# Fitting a helical minibinder to a Tylenchina CID domain-containing protein

The surface the binder covers on this CID domain-containing protein from Tylenchina is mostly helical, with a stretch of loop alongside. The helices mix hydrophobic side chains with polar ones, while the loop is rich in charge.

Target sequence: MDSEVMITFNKALLSVTESKAPISKQKIFDITKAAMNAIRYFKHVVLAIEKFLVKCRSEHKLSGLYVMDSILRQAKKQYKHKDVFAPRFAVNLQNTFTNILTCDTNDRLKVVRVINLWQANEIFKDEK

The binder has 68 residues and two helices, and at the outset it cannot be placed on the target with confidence.

Starting sequence: MSEEEEELLQRLLEGFLGVLQSFEREFRRMVEAGASDDELERARRRRLRFFLRFFRFISNFVREFEQQ

Backbone model:
């Protein structure tokens, strides 16, 4: 059981590299659903996404960010203050964005637009 | 957004990436030098604060140009 939800999520995440950018809304939805189904393993889900963003080619960095963004927004909607994903992603946020910013130059403005949405929606808390 | 504004954004993002890569090198050196858990945690917090401040700066920069 436990390995099945993670196998499903990992296969869905890997499929990002199987299609041309931009990632389709349907694929983002499918990966997000798989991540939410695997919430008991949120640390493994976050790690898989961080590893994907480290290793993927520049053309897939934005797609990986869109998947990350979709998971963050869905988790905040579903769990609000009980959300485990945003606190977990925050641990390595700087390294994650270092890898995202190696995206194609044409994708950088779109990366900033995701940042704008995160600021507007207070996805990441800045306590101090 | 104008071509001039996009070019400025690209330069800012390149500079920001350089700073992030410098932080990664510094953190790696701290680990190799045997920095304590407290030292590593303080470095993480400092980097996160810089990162979030840069988020706000870039956010405002893009929003201002898109309102024109």
């Amino acid at each position: 059981m436990d390995s099945e939800v993670m196998i499903t999520f990992n296969k869905a995440l890997l499929s990002v590299t199987e299609s041309k950018a931009p990632i389709s809304k349907q694929k983002i939805f499918d990966i997000t659903k798989a991540a939410m189904n695997a919430i008991r393993y949120f640390k493994h889900v976050v790690l898989a996404i961080e590893k994907f963003l480290v290793k993927c080619r520049s053309e897939h960095k934005l797609s990986g960010l869109y998947v990350m963004d979709s998971i963050l927004r869905q988790a905040k909607k579903q769990y609000k203050h009980k959300d485990v994903f945003a606190p977990r992603f925050a641990v390595n946020l700087q390294n994650t964005f270092t890898n995202i910013l190696t995206c194609d130059t044409n994708d950088r403005l779109k990366v900033v637009r995701v940042i704008n949405l995160w600021q507007a929606n207070e996805i990441f808390k800045d306590e101090k | 957004m104008s071509e001039e504004e996009e070019e400025l954004l690209q330069r800012l993002l390149e500079g920001f990436l350089g700073v992030l890569q410098s932080f990664e090198r510094e953190f790696r050196r701290m680990v190799e030098a045997g920095a304590s858990d407290d030292e590593l945690e303080r470095a993480r917090r400092r980097r996160l604060r810089f990162f979030l401040r840069f988020f706000r700066f870039i956010s405002n920069f893009v929003r201002e140009f898109e309102q024109q």

All structures here are computer models, and every effect on binding is predicted from them rather than measured.

## 1. R44→M

With R44→M, in the binder's second helix, the modelled interaction gets weaker. Methionine keeps a long, flexible side chain but drops the positive charge. Neither version docks reliably, so contacts cannot explain the loss, and the starting design remains the current lead.

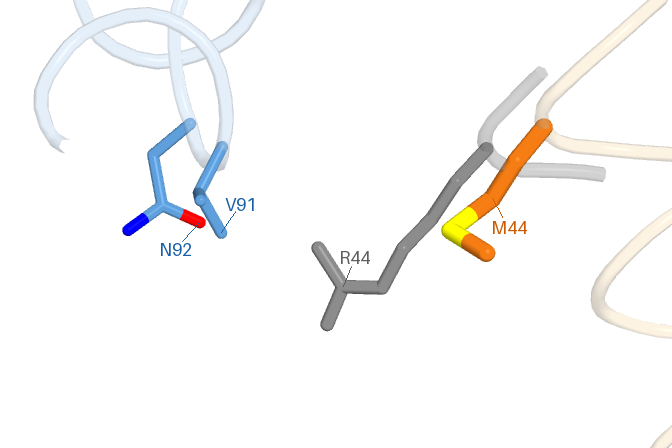
R44→M with target V91 and N92, showing the old side chain in gray, the new one in orange and target residues in blue. The close-ups each come from a single predicted structure, whose polar contacts are dashed; the discussion ignores those that don't recur across predictions.

## 2. L17→F/F51→Y

L17→F/F51→Y also weakens the modelled interaction. The binder's first helix gains an aromatic ring, and a ring on its second gains a hydroxyl. Both add bulk, but without a trustworthy pose we cannot tell whether either causes crowding.

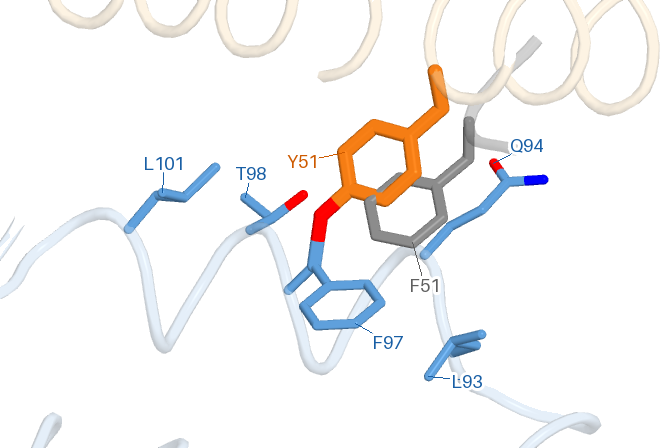
F51→Y with target L93, Q94, F97, T98 and L101.

## 3. L9→R/L20→Q

This candidate carries L9→R/L20→Q, and its modelled interaction is weaker than the current lead's. Two leucines on the binder's first helix give way to a charge and an amide. Losing hydrophobic surface may be the cost, though the placement is too uncertain to confirm it.

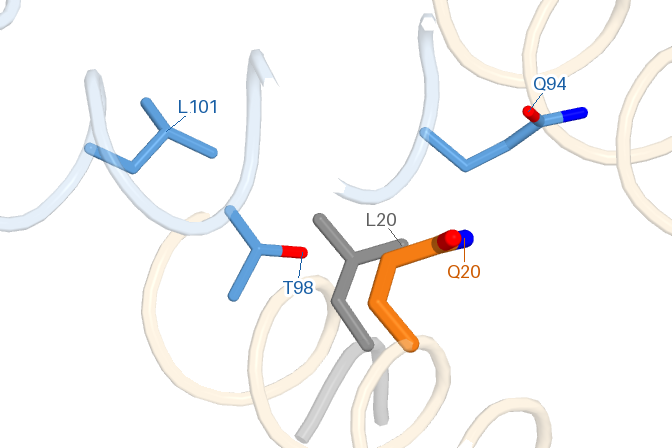
L20→Q beside target Q94, T98 and L101.

## 4. L13→Q/E24→N

The modelled interaction weakens with L13→Q/E24→N. Both substitutions put amides on the binder's first helix, one replacing a hydrophobic group and the other a negative charge. There is still no dependable interface to inspect, and their effects cannot be separated.

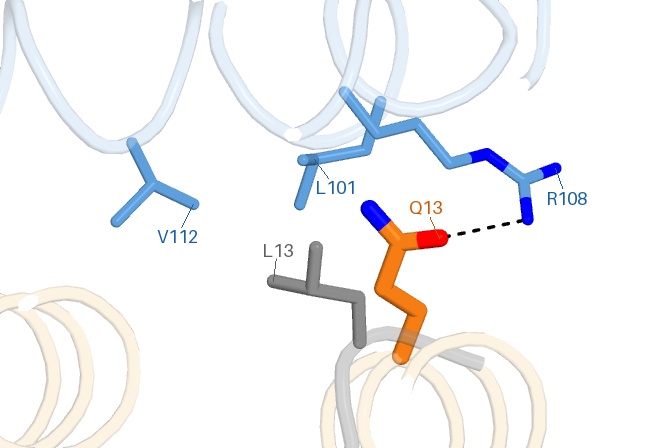
L13→Q with target L101, R108 and V112.

## 5. M1→W/F55→Y

M1→W/F55→Y leaves the modelled interaction about where it was. A large ring at the binder's N-terminus and an extra hydroxyl on its second helix do not settle it onto the target, and neither is kept.

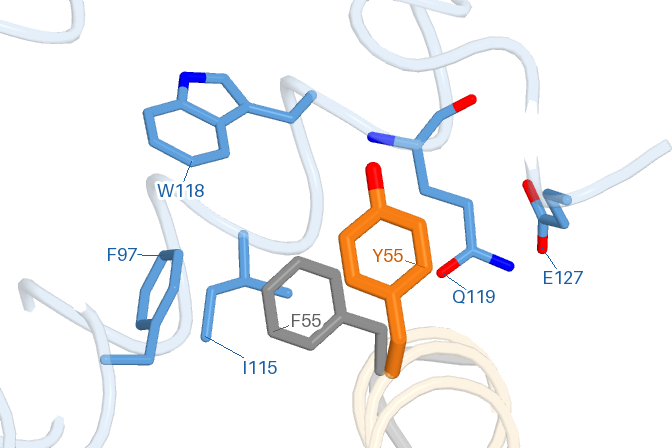
F55→Y with target F97, I115, W118, Q119 and E127.

## 6. L13→I/E66→P

After L13→I/E66→P, the modelled interaction is essentially unchanged. Isoleucine keeps binder position 13 hydrophobic, and the proline lies near the end of the second helix, where it may have little structure to disrupt. The docking stays unresolved, and the current lead stands.

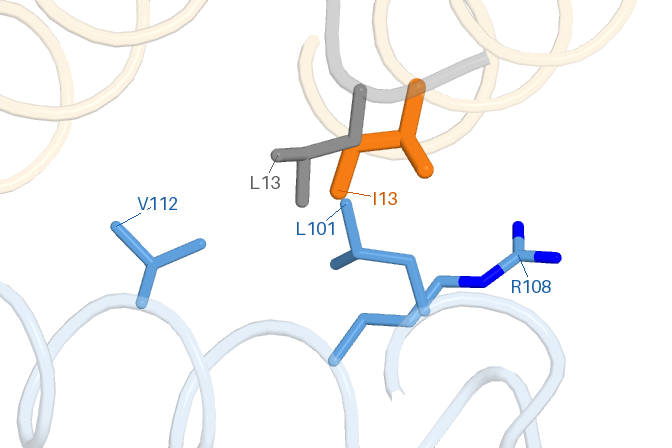
L13→I beside target L101, R108 and V112.

## 7. L13→Q/F55→T

Pairing L13→Q/F55→T makes the modelled interaction weaker. Each binder helix trades a hydrophobic residue for a polar one, again with no reliable contacts to read. Both candidates with Q13 have now lost ground, which casts suspicion on it, although each carries a second substitution.

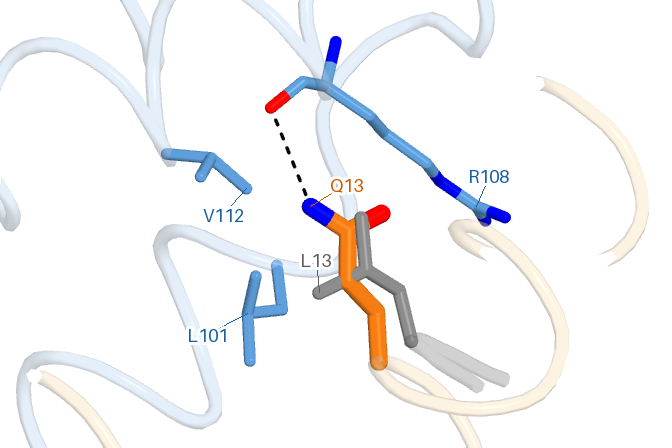
L13→Q in this candidate, with target L101, R108 and V112.

## 8. F55→A

F55→A alone makes no appreciable difference to the modelled interaction. The binder remains poorly placed, but removing a whole ring from its second helix at no evident cost suggests that F55 contributes little to the starting design. The alanine is not carried forward.

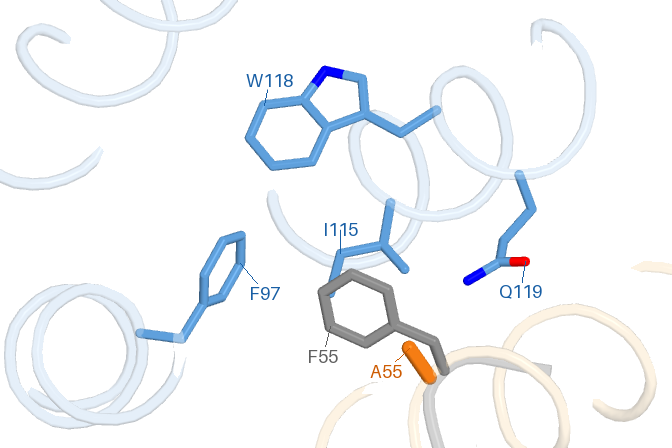
F55→A with target F97, I115, W118 and Q119.

## 9. R49→K/I58→V

With R49→K/I58→V, the modelled interaction holds steady. These are conservative changes on the binder's second helix, preserving a positive charge and a branched hydrophobic group. No clear binding mode emerges, and the current lead is unchanged.

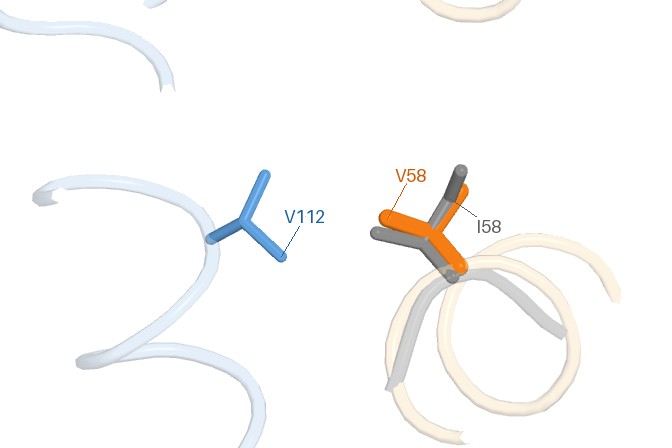
I58→V beside target V112.

## 10. R49→D/F51→E

R49→D/F51→E gives a weaker modelled interaction. On the binder's second helix, one charge is reversed and an aromatic ring becomes an acid. Carboxylates are costly to bury, but with neither design convincingly docked, that is only a possible explanation.

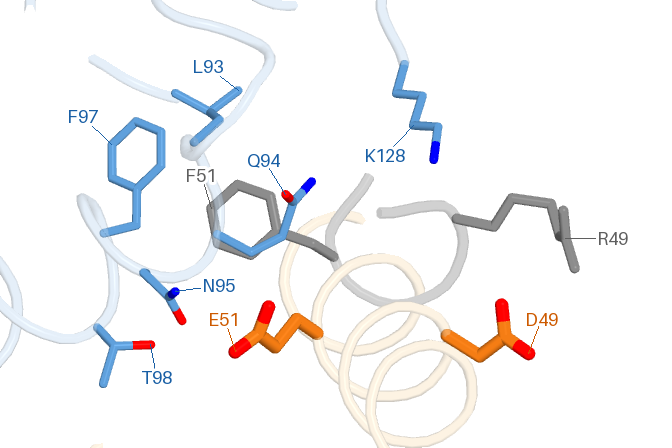
R49→D/F51→E with target L93, Q94, N95, F97, T98 and K128.

## 11. L20→A/F55→Q

With L20→A/F55→Q, the modelled interaction gets much stronger, and this candidate becomes the current lead. The binder now has a defined pose. Its A20, on the first helix, rests against target Q94. Its Q55, on the second, hydrogen-bonds to the backbone of target I115 and lies against Q119.

Plausibly, the small alanine lets the helix approach, while glutamine supplies a hydrogen bond that phenylalanine cannot. F55→A changed little, so removing the ring is apparently not enough. Neither new substitution is tested alone, however, and the gain belongs to the pair.

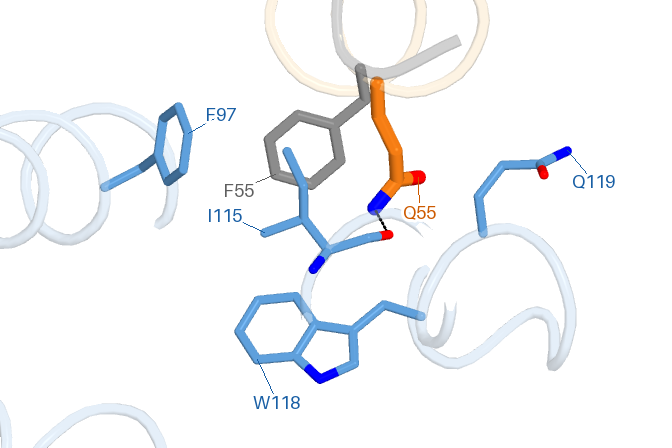
F55→Q with target F97, I115, W118 and Q119.

## 12. I58→L

I58→L leaves the modelled interaction much the same. Either isomer reaches from the binder's second helix to target V112, suggesting some tolerance for shape here. Binder F51 picks up target I115, and the backbone of binder S59 hydrogen-bonds to target N116, but these additions bring no clear benefit. The current lead keeps I58.

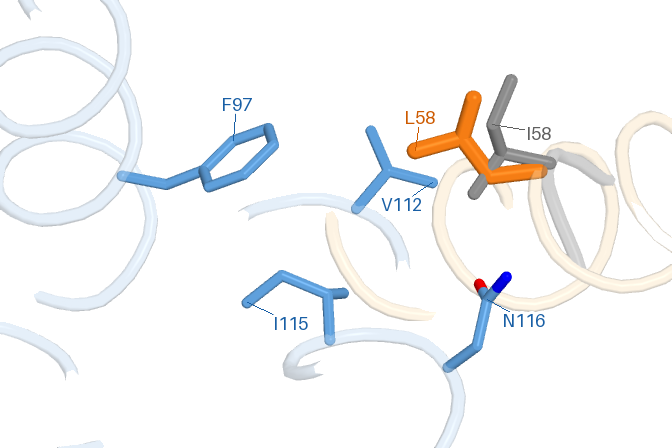
I58→L with target F97, V112, I115 and N116.

## 13. Q10→V/R47→N

The modelled interaction becomes far weaker with Q10→V/R47→N. On the binder's first helix, Q10 hydrogen-bonds to target R108, which valine only grazes. On the second, N47 still meets target Q94 but lacks the hydrogen bond made by R47's backbone.

Packing shifts elsewhere too: binder M1, L13 and F16 lose target L101, L109 or F97 as partners. New contacts from binder E6, L9 and A20 evidently do not compensate. The lost hydrogen bonds may have helped hold the helices in register, and both original residues stay.

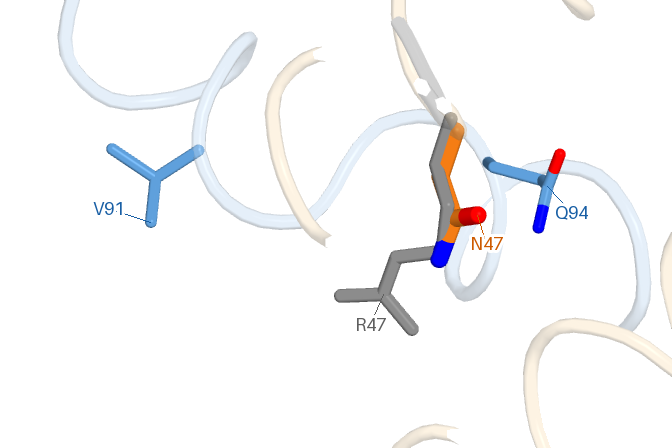
R47→N beside target V91 and Q94.

## 14. F51→V/L52→D

F51→V/L52→D sharply weakens the modelled interaction, and the defined pose is lost. In the current lead's second helix, F51 covers target L93 and F97, while L52 lies along the target loop at F124, K125 and D126. Valine probably cannot fill the ring's space, and aspartate would put a negative charge near target D126 while removing hydrophobic contact. Either or both could be responsible.

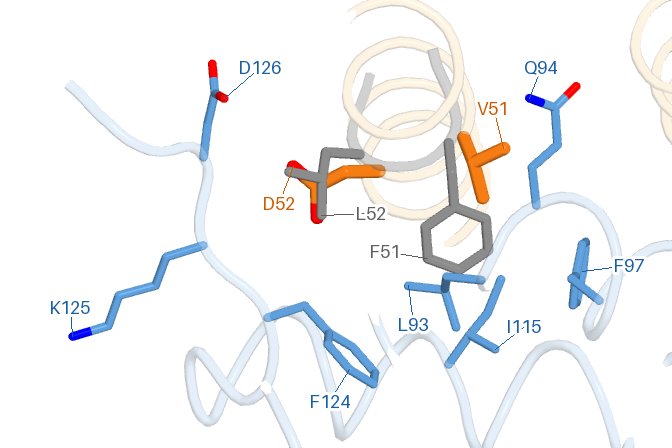
F51→V/L52→D laid onto the earlier design's pose, with target L93, Q94, F97, I115, F124, K125 and D126.

## 15. L13→V/S59→D

For L13→V/S59→D, the modelled interaction is much weaker, and the binder no longer docks reliably. In the current lead, first-helix L13 nestles among target L101, R108 and V112, and second-helix S59 touches target N116. Valine has less reach than leucine, and aspartate may be hard to shield from water at the interface. Both are reasonable suspects, and neither is kept.

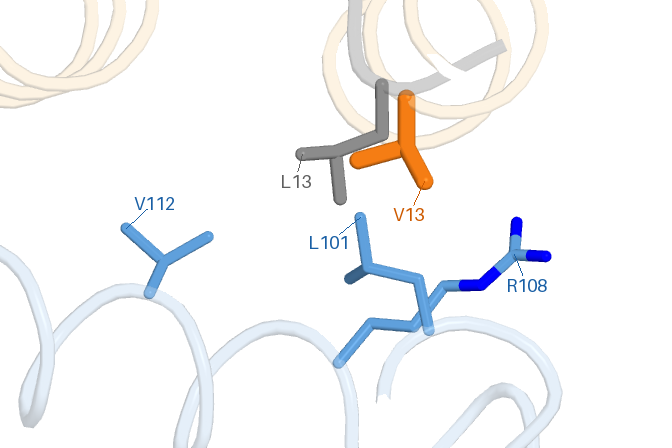
L13→V with target L101, R108 and V112.

## 16. R56→K/V62→T

R56→K/V62→T strengthens the modelled interaction, and both second-helix substitutions join the current lead. Binder V62 only brushes target V112 and N116, whereas the similarly sized threonine has a hydroxyl and hydrogen-bonds to N116. Binder K56 retains little of the arginine's contact with target Q119.

Binder L9, I58 and S59 also lose their packing against target L109, V112 and N116, respectively. The new hydrogen bond may outweigh these losses, but its effect cannot be separated from the lysine's.

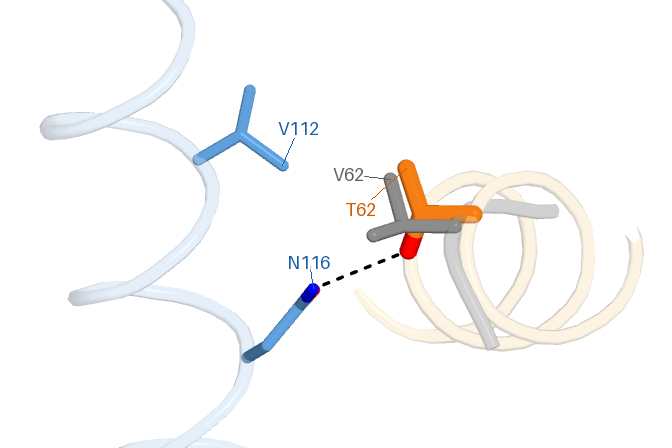
V62→T beside target V112 and N116.

## 17. F23→H

With F23→H, the modelled interaction gets stronger, making this candidate the current lead. Phenylalanine on the binder's first helix simply leans on target Q94. Histidine keeps that contact and adds a hydrogen bond, so a polar ring seems the better partner for this amide.

Elsewhere, binder F16 now reaches Q94 and binder I58 regains target V112, while the backbone of binder R47 gives up its hydrogen bond to Q94. The gain belongs to this single substitution, though some of it may come through those adjustments.

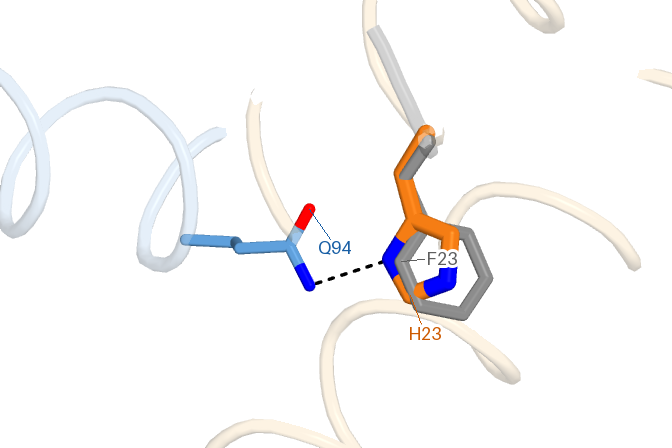
F23→H beside target Q94.

## What this target wants from a binder

The best design overall is candidate 17, which carries L20→A/F23→H/F55→Q/R56→K/V62→T. Its interface is confidently predicted, and its modelled interaction is far stronger than the starting design's.

Final sequence: MSEEEEELLQRLLEGFLGVAQSHEREFRRMVEAGASDDELERARRRRLRFFLRFQKFISNFTREFEQQ

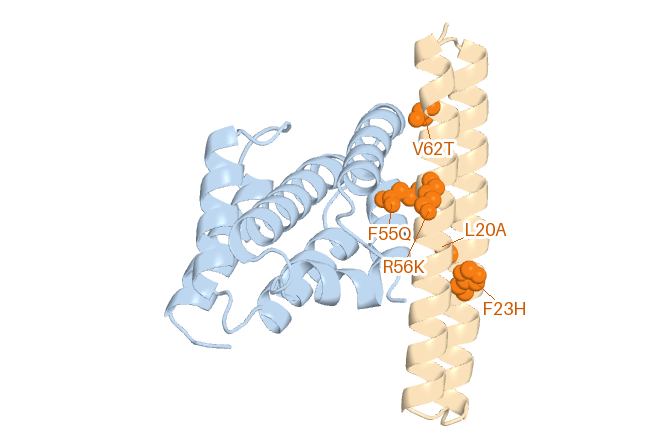
The whole final complex, with the target in pale blue, the binder in pale orange and side chains that differ from the start as orange spheres.

The predictions favor a hydrophobic centre, with binder L13, F16, L17, L48, F51 and I58 covering target L93, F97, L101 and V112, and binder L52 against the loop. Charges are complementary around it: binder E14, R45 and R49 form salt bridges with target R108, E127 and D126, respectively.

They also favor polar partners for the target's polar groups. Target Q94 is met by a small residue at binder position 20 and by hydrogen bonds from binder H23 and R47. Binder Q10 bonds to target R108, Q55 to the backbone of target I115, and T62 to target N116. Of the retained substitutions, only F23→H shows its benefit in isolation.

On the evidence of paired substitutions, the predictions argue against shrinking binder L13, F51 or L52 or making them polar, placing an acid at position 59, or giving up the hydrogen bonds at positions 10 and 47. They favor keeping the central packing intact and adding hydrogen bonds where a target amide or backbone group lies within reach.